Side-chain replacements in a minibinder against SixA

A binder at this site on the phosphohistidine phosphatase SixA, from Symmachiella, faces mixed chemistry. A cluster of arginines and histidines lies beside loops that expose proline rings, small side chains and bare backbone, so one small protein must accommodate both charged and nonpolar surfaces. All structures and outcomes here are computed predictions, and none comes from an experiment.

Target sequence: MDLYIIRHGIAADLAPSDRERPLTPPGKEQMRQMAAWLAKQGTIPQKIISSPLVRAVQTAEILRDGVGLDAEDMLISNIMAPGADPQKLCELLQETPAQSVAIVGHAPDVQVYTSFFAGGGWLSFGRANIASLEIHGSPCAEHGLLRWFVSPRMLGF

Starting binder, 66 residues: MMTRAEKKARLLELQRKVYESGGEVGNPAALVFDNMEPIEKQSPEAREAVRKILSEEELALVEQFL

Modelled complex:
Amino acid sequence: MDLYIIRHGIAADLAPSDRERPLTPPGKEQMRQMAAWLAKQGTIPQKIISSPLVRAVQTAEILRDGVGLDAEDMLISNIMAPGADPQKLCELLQETPAQSVAIVGHAPDVQVYTSFFAGGGWLSFGRANIASLEIHGSPCAEHGLLRWFVSPRMLGF
Amino acid sequence: MMTRAEKKARLLELQRKVYESGGEVGNPAALVFDNMEPIEKQSPEAREAVRKILSEEELALVEQFL
Repeated sequence: MDLYIIRHGIAADLAPSDRERPLTPPGKEQMRQMAAWLAKQGTIPQKIISSPLVRAVQTAEILRDGVGLDAEDMLISNIMAPGADPQKLCELLQETPAQSVAIVGHAPDVQVYTSFFAGGGWLSFGRANIASLEIHGSPCAEHGLLRWFVSPRMLGF
Repeated sequence: MMTRAEKKARLLELQRKVYESGGEVGNPAALVFDNMEPIEKQSPEAREAVRKILSEEELALVEQFL
């Protein structure tokens, strides 16, 4: 399985609740640029699984549209909400019938997930950053090979 | 002395504590995690809010990951 771990784009600091904090206009543009880059590389997930928080859902919707996926290819799961649970994520991925999956989440969860699959490390995981892992066999601890990690700035955005 | 794995698990517990303490207008303490910046670089509002929820020892652990 190819796994893309994505931190949501730049979000507003103020909202009626933290759950409702939306992407800013720069955050939306940032995610459009990242989606266009993925599409240009031919790096297209078959499924996108998002945190239910508004900023993550908006990130996932922009990625979905930018890489040419449909509404049914995007799932919302409370497993991706703040407070990472690597074992529950493994179960979710094992139950997802896809060869390539993108997950959209939050810091520090995305660092915890990359470290869990790759067997260590701590990525400087900025907003809209994407880590690509190759999962060997079933999704499980230390079954991931970290292939690349990119930021908008590294890509010229 | 905690292992690196134990520190990561503790970090997640502290994140949950901060996110669960929000429920009114905004949650400035959650910005500490969502911005991923050292605590001294966070806004005064975020720093003040997180210190009401986390101890200095707990903040020191979080800071190892920011």

The first variant makes the replacement R16Y in the binder's first helix, where Arg16 rests against target Gly83 and hydrogen-bonds to the backbone of Ala84. Predicted affinity is lower, and the starting design remains the running best. Tyrosine finds no lasting contact, perhaps because its rigid ring cannot reach the loop backbone as arginine does.

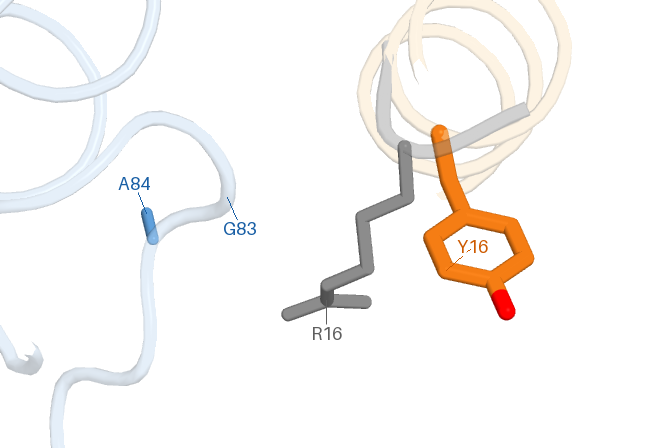
R16Y beside target Gly83 and Ala84, with the old side chain in gray, the new one in orange and target residues in blue. Throughout, dashed lines are the polar contacts of just the one model drawn; the description keeps to bonds found in a majority of the models.

Next come K8F and Y19W, in the same helix. Binder Lys8 hydrogen-bonds to target Ser115 and touches Trp122, while binder Tyr19 lies against target Pro82. The modelled interaction gets stronger, and both replacements are kept. Phe8 meets target Val112, Ser115 and Trp122; Trp19 covers target Leu53, Ala81 and Pro82 and hydrogen-bonds to Asp18. Broader nonpolar contact probably helps, though neither replacement can be credited alone.

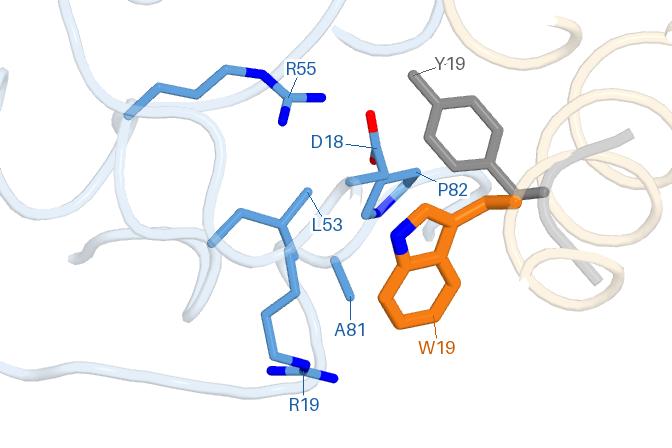
Y19W with target Asp18, Leu53, Ala81 and Pro82.

Q15H changes a first-helix glutamine that sits among target Pro82, Gly83 and Pro108 and hydrogen-bonds to the Ala107 backbone. Predicted affinity is higher, so histidine joins the running best. It keeps the packing but now hydrogen-bonds to target Asp109 and the Gly83 backbone. Its ring, with a nitrogen on either side, seems well shaped to link these partners.

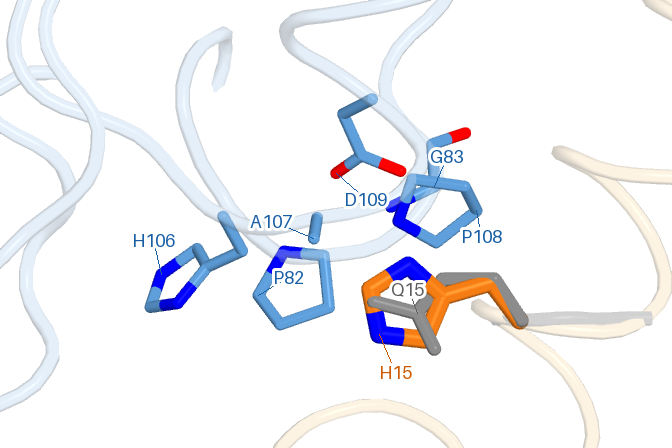
Q15H among target Pro82, Gly83, Ala107, Pro108 and Asp109.

L66M alters the binder's last residue, which has no persistent contact with the target. Predicted affinity is essentially unchanged, and leucine stays. Methionine also fails to engage the target, which likely explains the indifference.

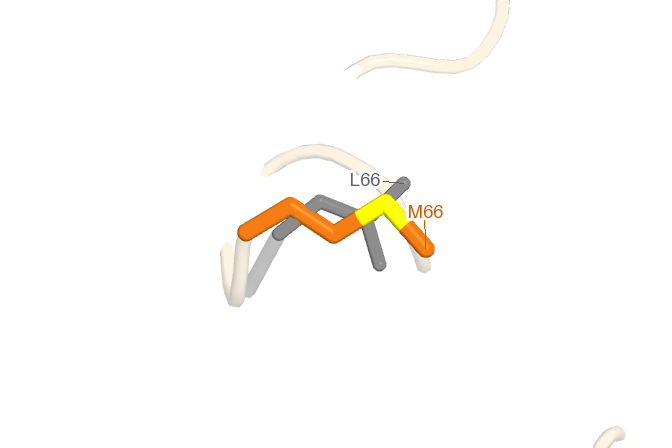
L66M, with no target residue near enough to draw.

The following variant pairs L12Y with D34T. Binder Leu12, in the first helix, nestles against target Gly83, Pro86, Asp109 and Val112. Binder Asp34, in the second, forms salt bridges with target Arg21 and Arg55 and hydrogen-bonds to His8, while its backbone bonds to Arg7 and Arg127. The modelled interaction gets much weaker, and the pair is dropped. No reliable bound arrangement emerges, so crowding at position 12 and lost charge at 34 are only possible explanations.

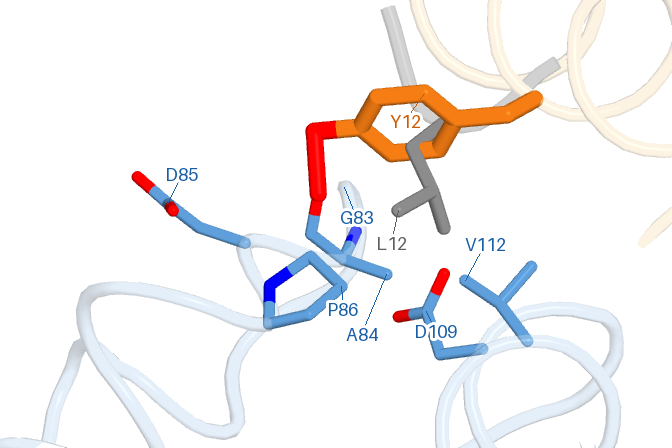
L12Y near target Gly83, Pro86, Asp109 and Val112.

N27F, E56D and E63N arrive together. Binder Asn27, in the second helix, only grazes target Asp18, and the fourth-helix glutamates have no regular target partners. Predicted affinity is higher, and all three carry forward. Phe27 lies against target Asp13, Ser17, Asp18 and Arg21, while the other two stay out of contact. The ring's added packing is the likeliest cause, although it is not tested alone.

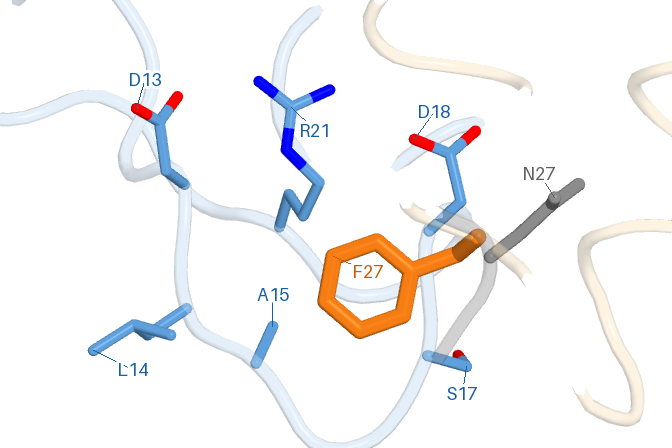
N27F with target Asp13, Ser17, Asp18 and Arg21.

W19R replaces the binder tryptophan covering target Leu53, Ala81 and Pro82. The result is a far lower predicted affinity, and tryptophan is retained. Arginine touches only Pro82, suggesting that a flexible, charged chain is a poor substitute for a ring on this nonpolar patch.

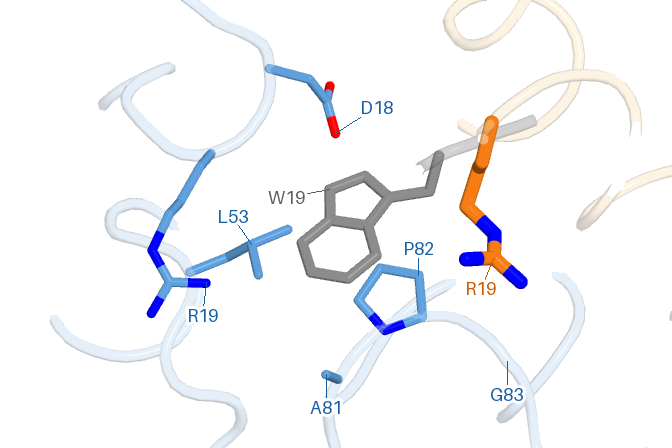
W19R beside target Leu53, Ala81 and Pro82.

L12Y returns, now with D34Q. In the running best, binder Leu12 fills the space by target Pro86 and Val112, and binder Asp34 pairs with target Arg7, Arg21 and Arg127. Predicted affinity is much lower, so neither is adopted. Tyr12 lies along target Gly83 to Pro86 and hydrogen-bonds to Asp85, but leaves Asp109 and Val112. Gln34 hydrogen-bonds to target Arg55 and, through its backbone, Arg7, but cannot form salt bridges. Lost charge is a plausible cause, though the tyrosine may share the blame.

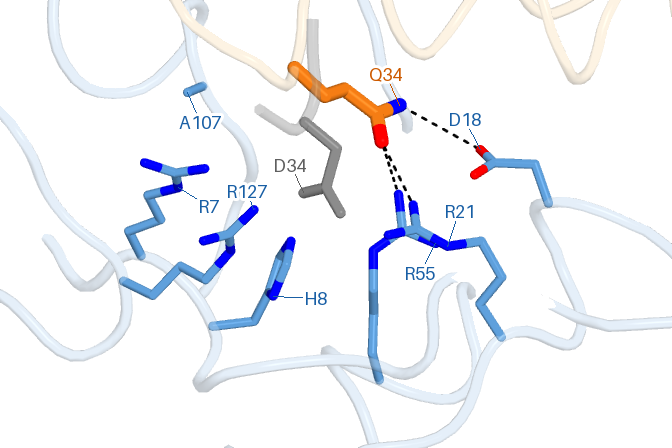
D34Q among target Arg7, His8, Arg21, Arg55 and Arg127.

Another variant combines F8M and P28L. Binder Phe8 touches target Val112, Ser115 and Trp122, whereas Pro28, in the binder's second helix, has no stable target contact. The modelled interaction gets stronger, making this the running best. Met8 has the same neighbours as the ring, Leu28 remains uninvolved, and binder Asp34 regains its salt bridge to target Arg55. The contacts do not reveal which replacement helps.

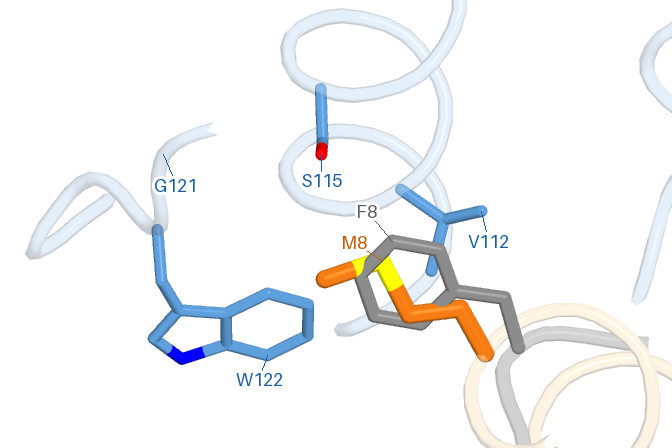
F8M with target Val112, Ser115 and Trp122.

L11F, L12D and D34N are then made at once. Binder Leu11, in the first helix, touches target Pro108; binder Leu12 sits by target Pro86, Asp109 and Val112; and binder Asp34 engages the arginine cluster. Predicted affinity is far lower, and all three are discarded. The binder cannot be placed with confidence. An acid near target Asp109, a neutral amide among arginines and extra bulk at position 11 could each contribute.

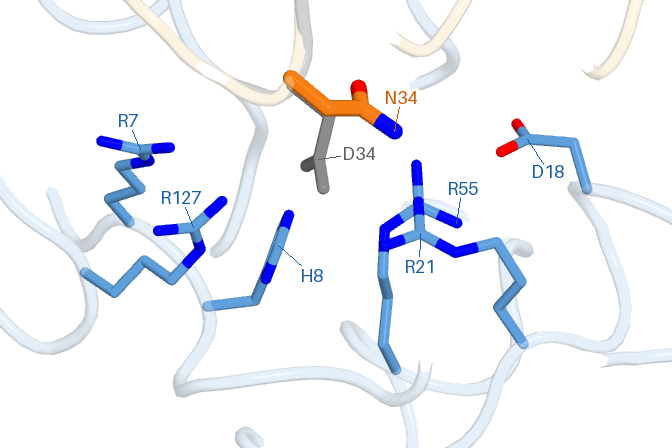
D34N, with the variant overlaid on the earlier design's pose, near target Arg7, His8, Arg21, Arg55 and Arg127.

H15M exchanges the binder histidine that hydrogen-bonds to target Asp109 and the Gly83 backbone. Here the modelled interaction gets weaker, and histidine stays. Methionine still fits against target Pro82, Gly83 and Pro108 but makes neither hydrogen bond, which suggests that this position rewards polar bonding as well as filled space.

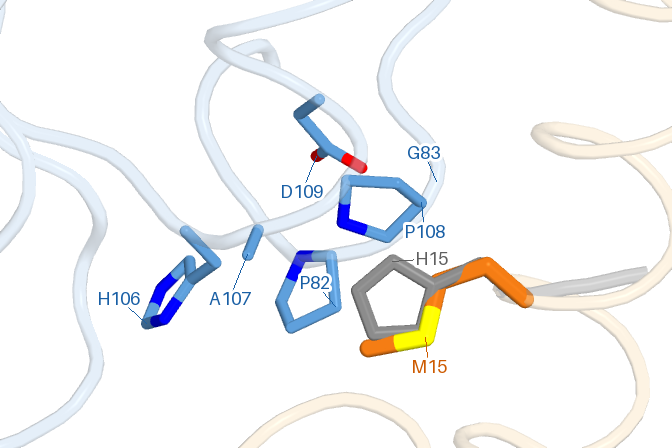
H15M among target Pro82, Gly83, Pro108 and Asp109.

R16E reverses the charge of binder Arg16, which now hydrogen-bonds to the backbone of target Pro82 and touches Gly83. Predicted affinity is much lower, leaving the running best as it is. Glutamate holds no contact, and binder Leu12 slips away from target Gly83, Pro86 and Asp109. A carboxylate cannot donate a hydrogen bond to a backbone carbonyl, which may loosen this part of the helix from the loop.

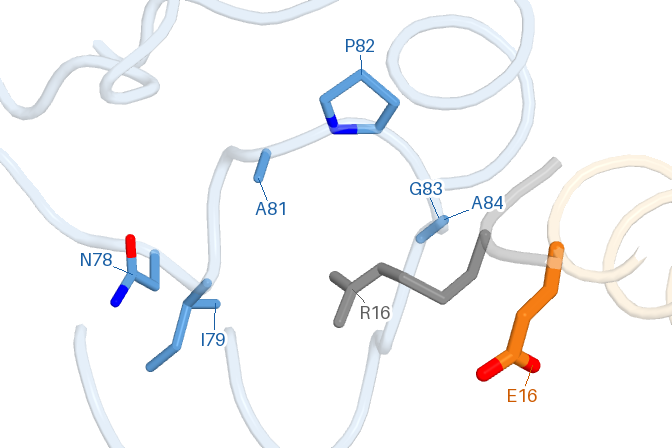
R16E near target Ala81, Pro82, Gly83 and Ala84.

L11N and R16K change the binder leucine on target Pro108 and the arginine bonded to the target Pro82 backbone. The modelled interaction gets far weaker, and both are set aside. Asn11 only brushes target Pro108 and Trp122, while Lys16 touches target Gly83 without the hydrogen bond. Either reduced nonpolar contact or the missing bond could be responsible, even with the positive charge preserved.

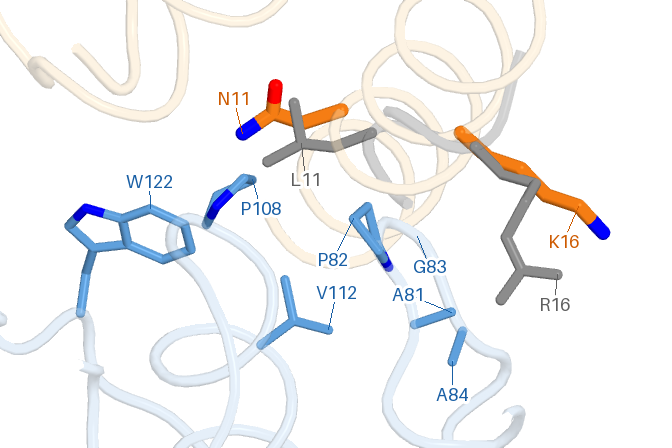
R16K and L11N with target Pro82, Gly83, Pro108 and Trp122.

M8F and W19F act on binder Met8, beside target Val112, Ser115 and Trp122, and binder Trp19, over target Leu53, Ala81 and Pro82. Predicted affinity stays about level, and the running best stands. Phe8 keeps the same partners, and Phe19 keeps Leu53 and Pro82. A smaller ring appears adequate at position 19, although the two effects could offset each other.

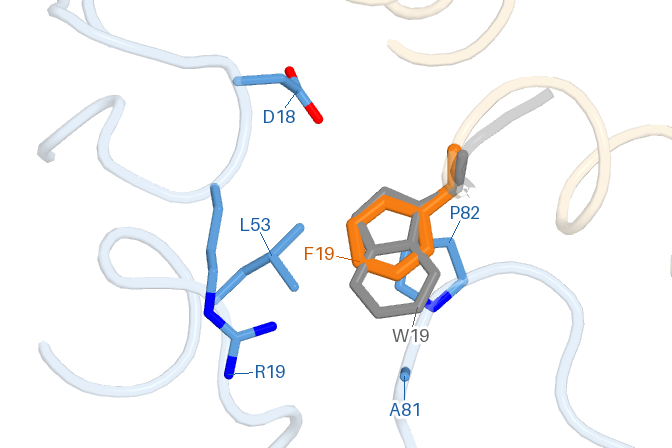
W19F beside target Leu53, Ala81 and Pro82.

H15I, F27Y and F65W span three binder helices. His15 bonds to target Gly83 and Asp109, Phe27 contacts target Ala15, Ser17, Asp18 and Arg21, and Phe65, in the fourth helix, leans on target Trp122. Predicted affinity is much lower, and none is kept. Ile15 retains packing without hydrogen bonds, Tyr27 adds bonds to the backbone of target Asp13 and Ala15, and Trp65 still meets target Trp122. Losing histidine probably contributes, as with H15M, but need not explain the whole drop.

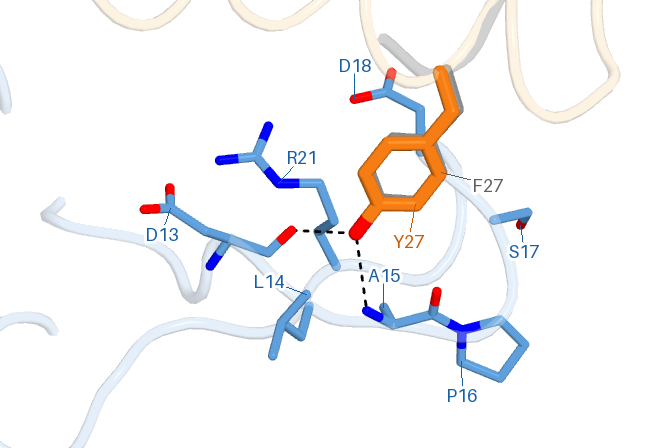
F27Y with target Asp13, Ala15, Ser17, Asp18 and Arg21.

L11F, on its own, enlarges the binder residue resting on target Pro108. The modelled interaction gets much weaker, so leucine remains. Phe11 reaches target Trp122 as well as Pro108, but binder Met8 loses target Val112, and binder Leu12 loses target Gly83 and Pro86. The ring seems to gain its contact by unseating its neighbours.

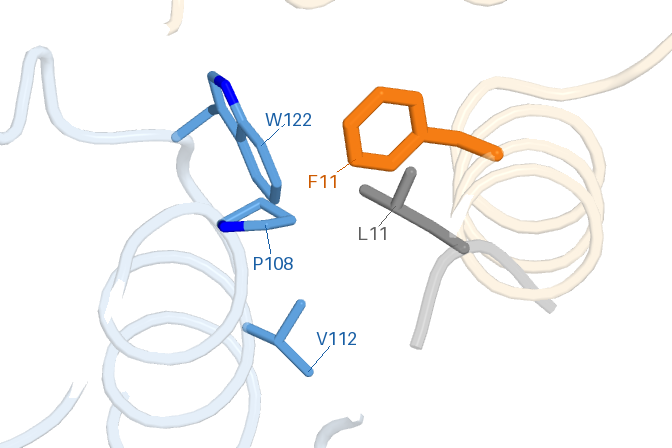
L11F near target Pro108, Val112 and Trp122.

The best design overall is the one reached with F8M and P28L. Relative to the start it carries K8M, Q15H, Y19W, N27F, P28L, E56D and E63N. Its predicted affinity is far higher, and its interface is modelled with confidence.

Final sequence: MMTRAEKMARLLELHRKVWESGGEVGFLAALVFDNMEPIEKQSPEAREAVRKILSDEELALVNQFL

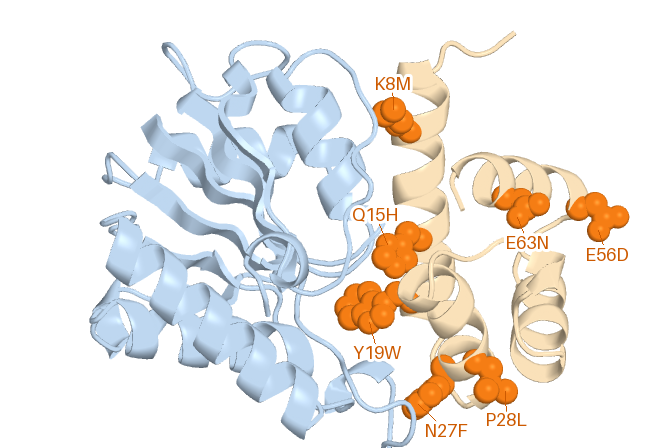
The whole final complex, with the target in pale blue, the binder in pale orange and side chains that differ from the start as orange spheres.

The predictions favor a closely fitted first helix on the binder. It carries methionine or possibly phenylalanine at position 8 against target Val112 and Trp122, and leucines at 11 and 12 against target Pro108 and Pro86, respectively. Histidine at 15 links target Gly83 and Asp109, arginine at 16 reaches the loop backbone, and an aromatic ring at 19 covers target Leu53 and Pro82.

Beyond that helix, the favored binder has phenylalanine at 27 along the target loop around Ser17, and aspartate at 34 in the arginine cluster, although positions 8, 12, 27 and 34 are only ever changed alongside others. Binder Phe33, Met36 and Phe65 add nonpolar contact around target Pro108 and Trp122. The predictions argue against a bulky ring at 11, nonpolar replacements at 15, tyrosine or an acid at 16, arginine at 19, and replacing Leu12 while neutralizing Asp34.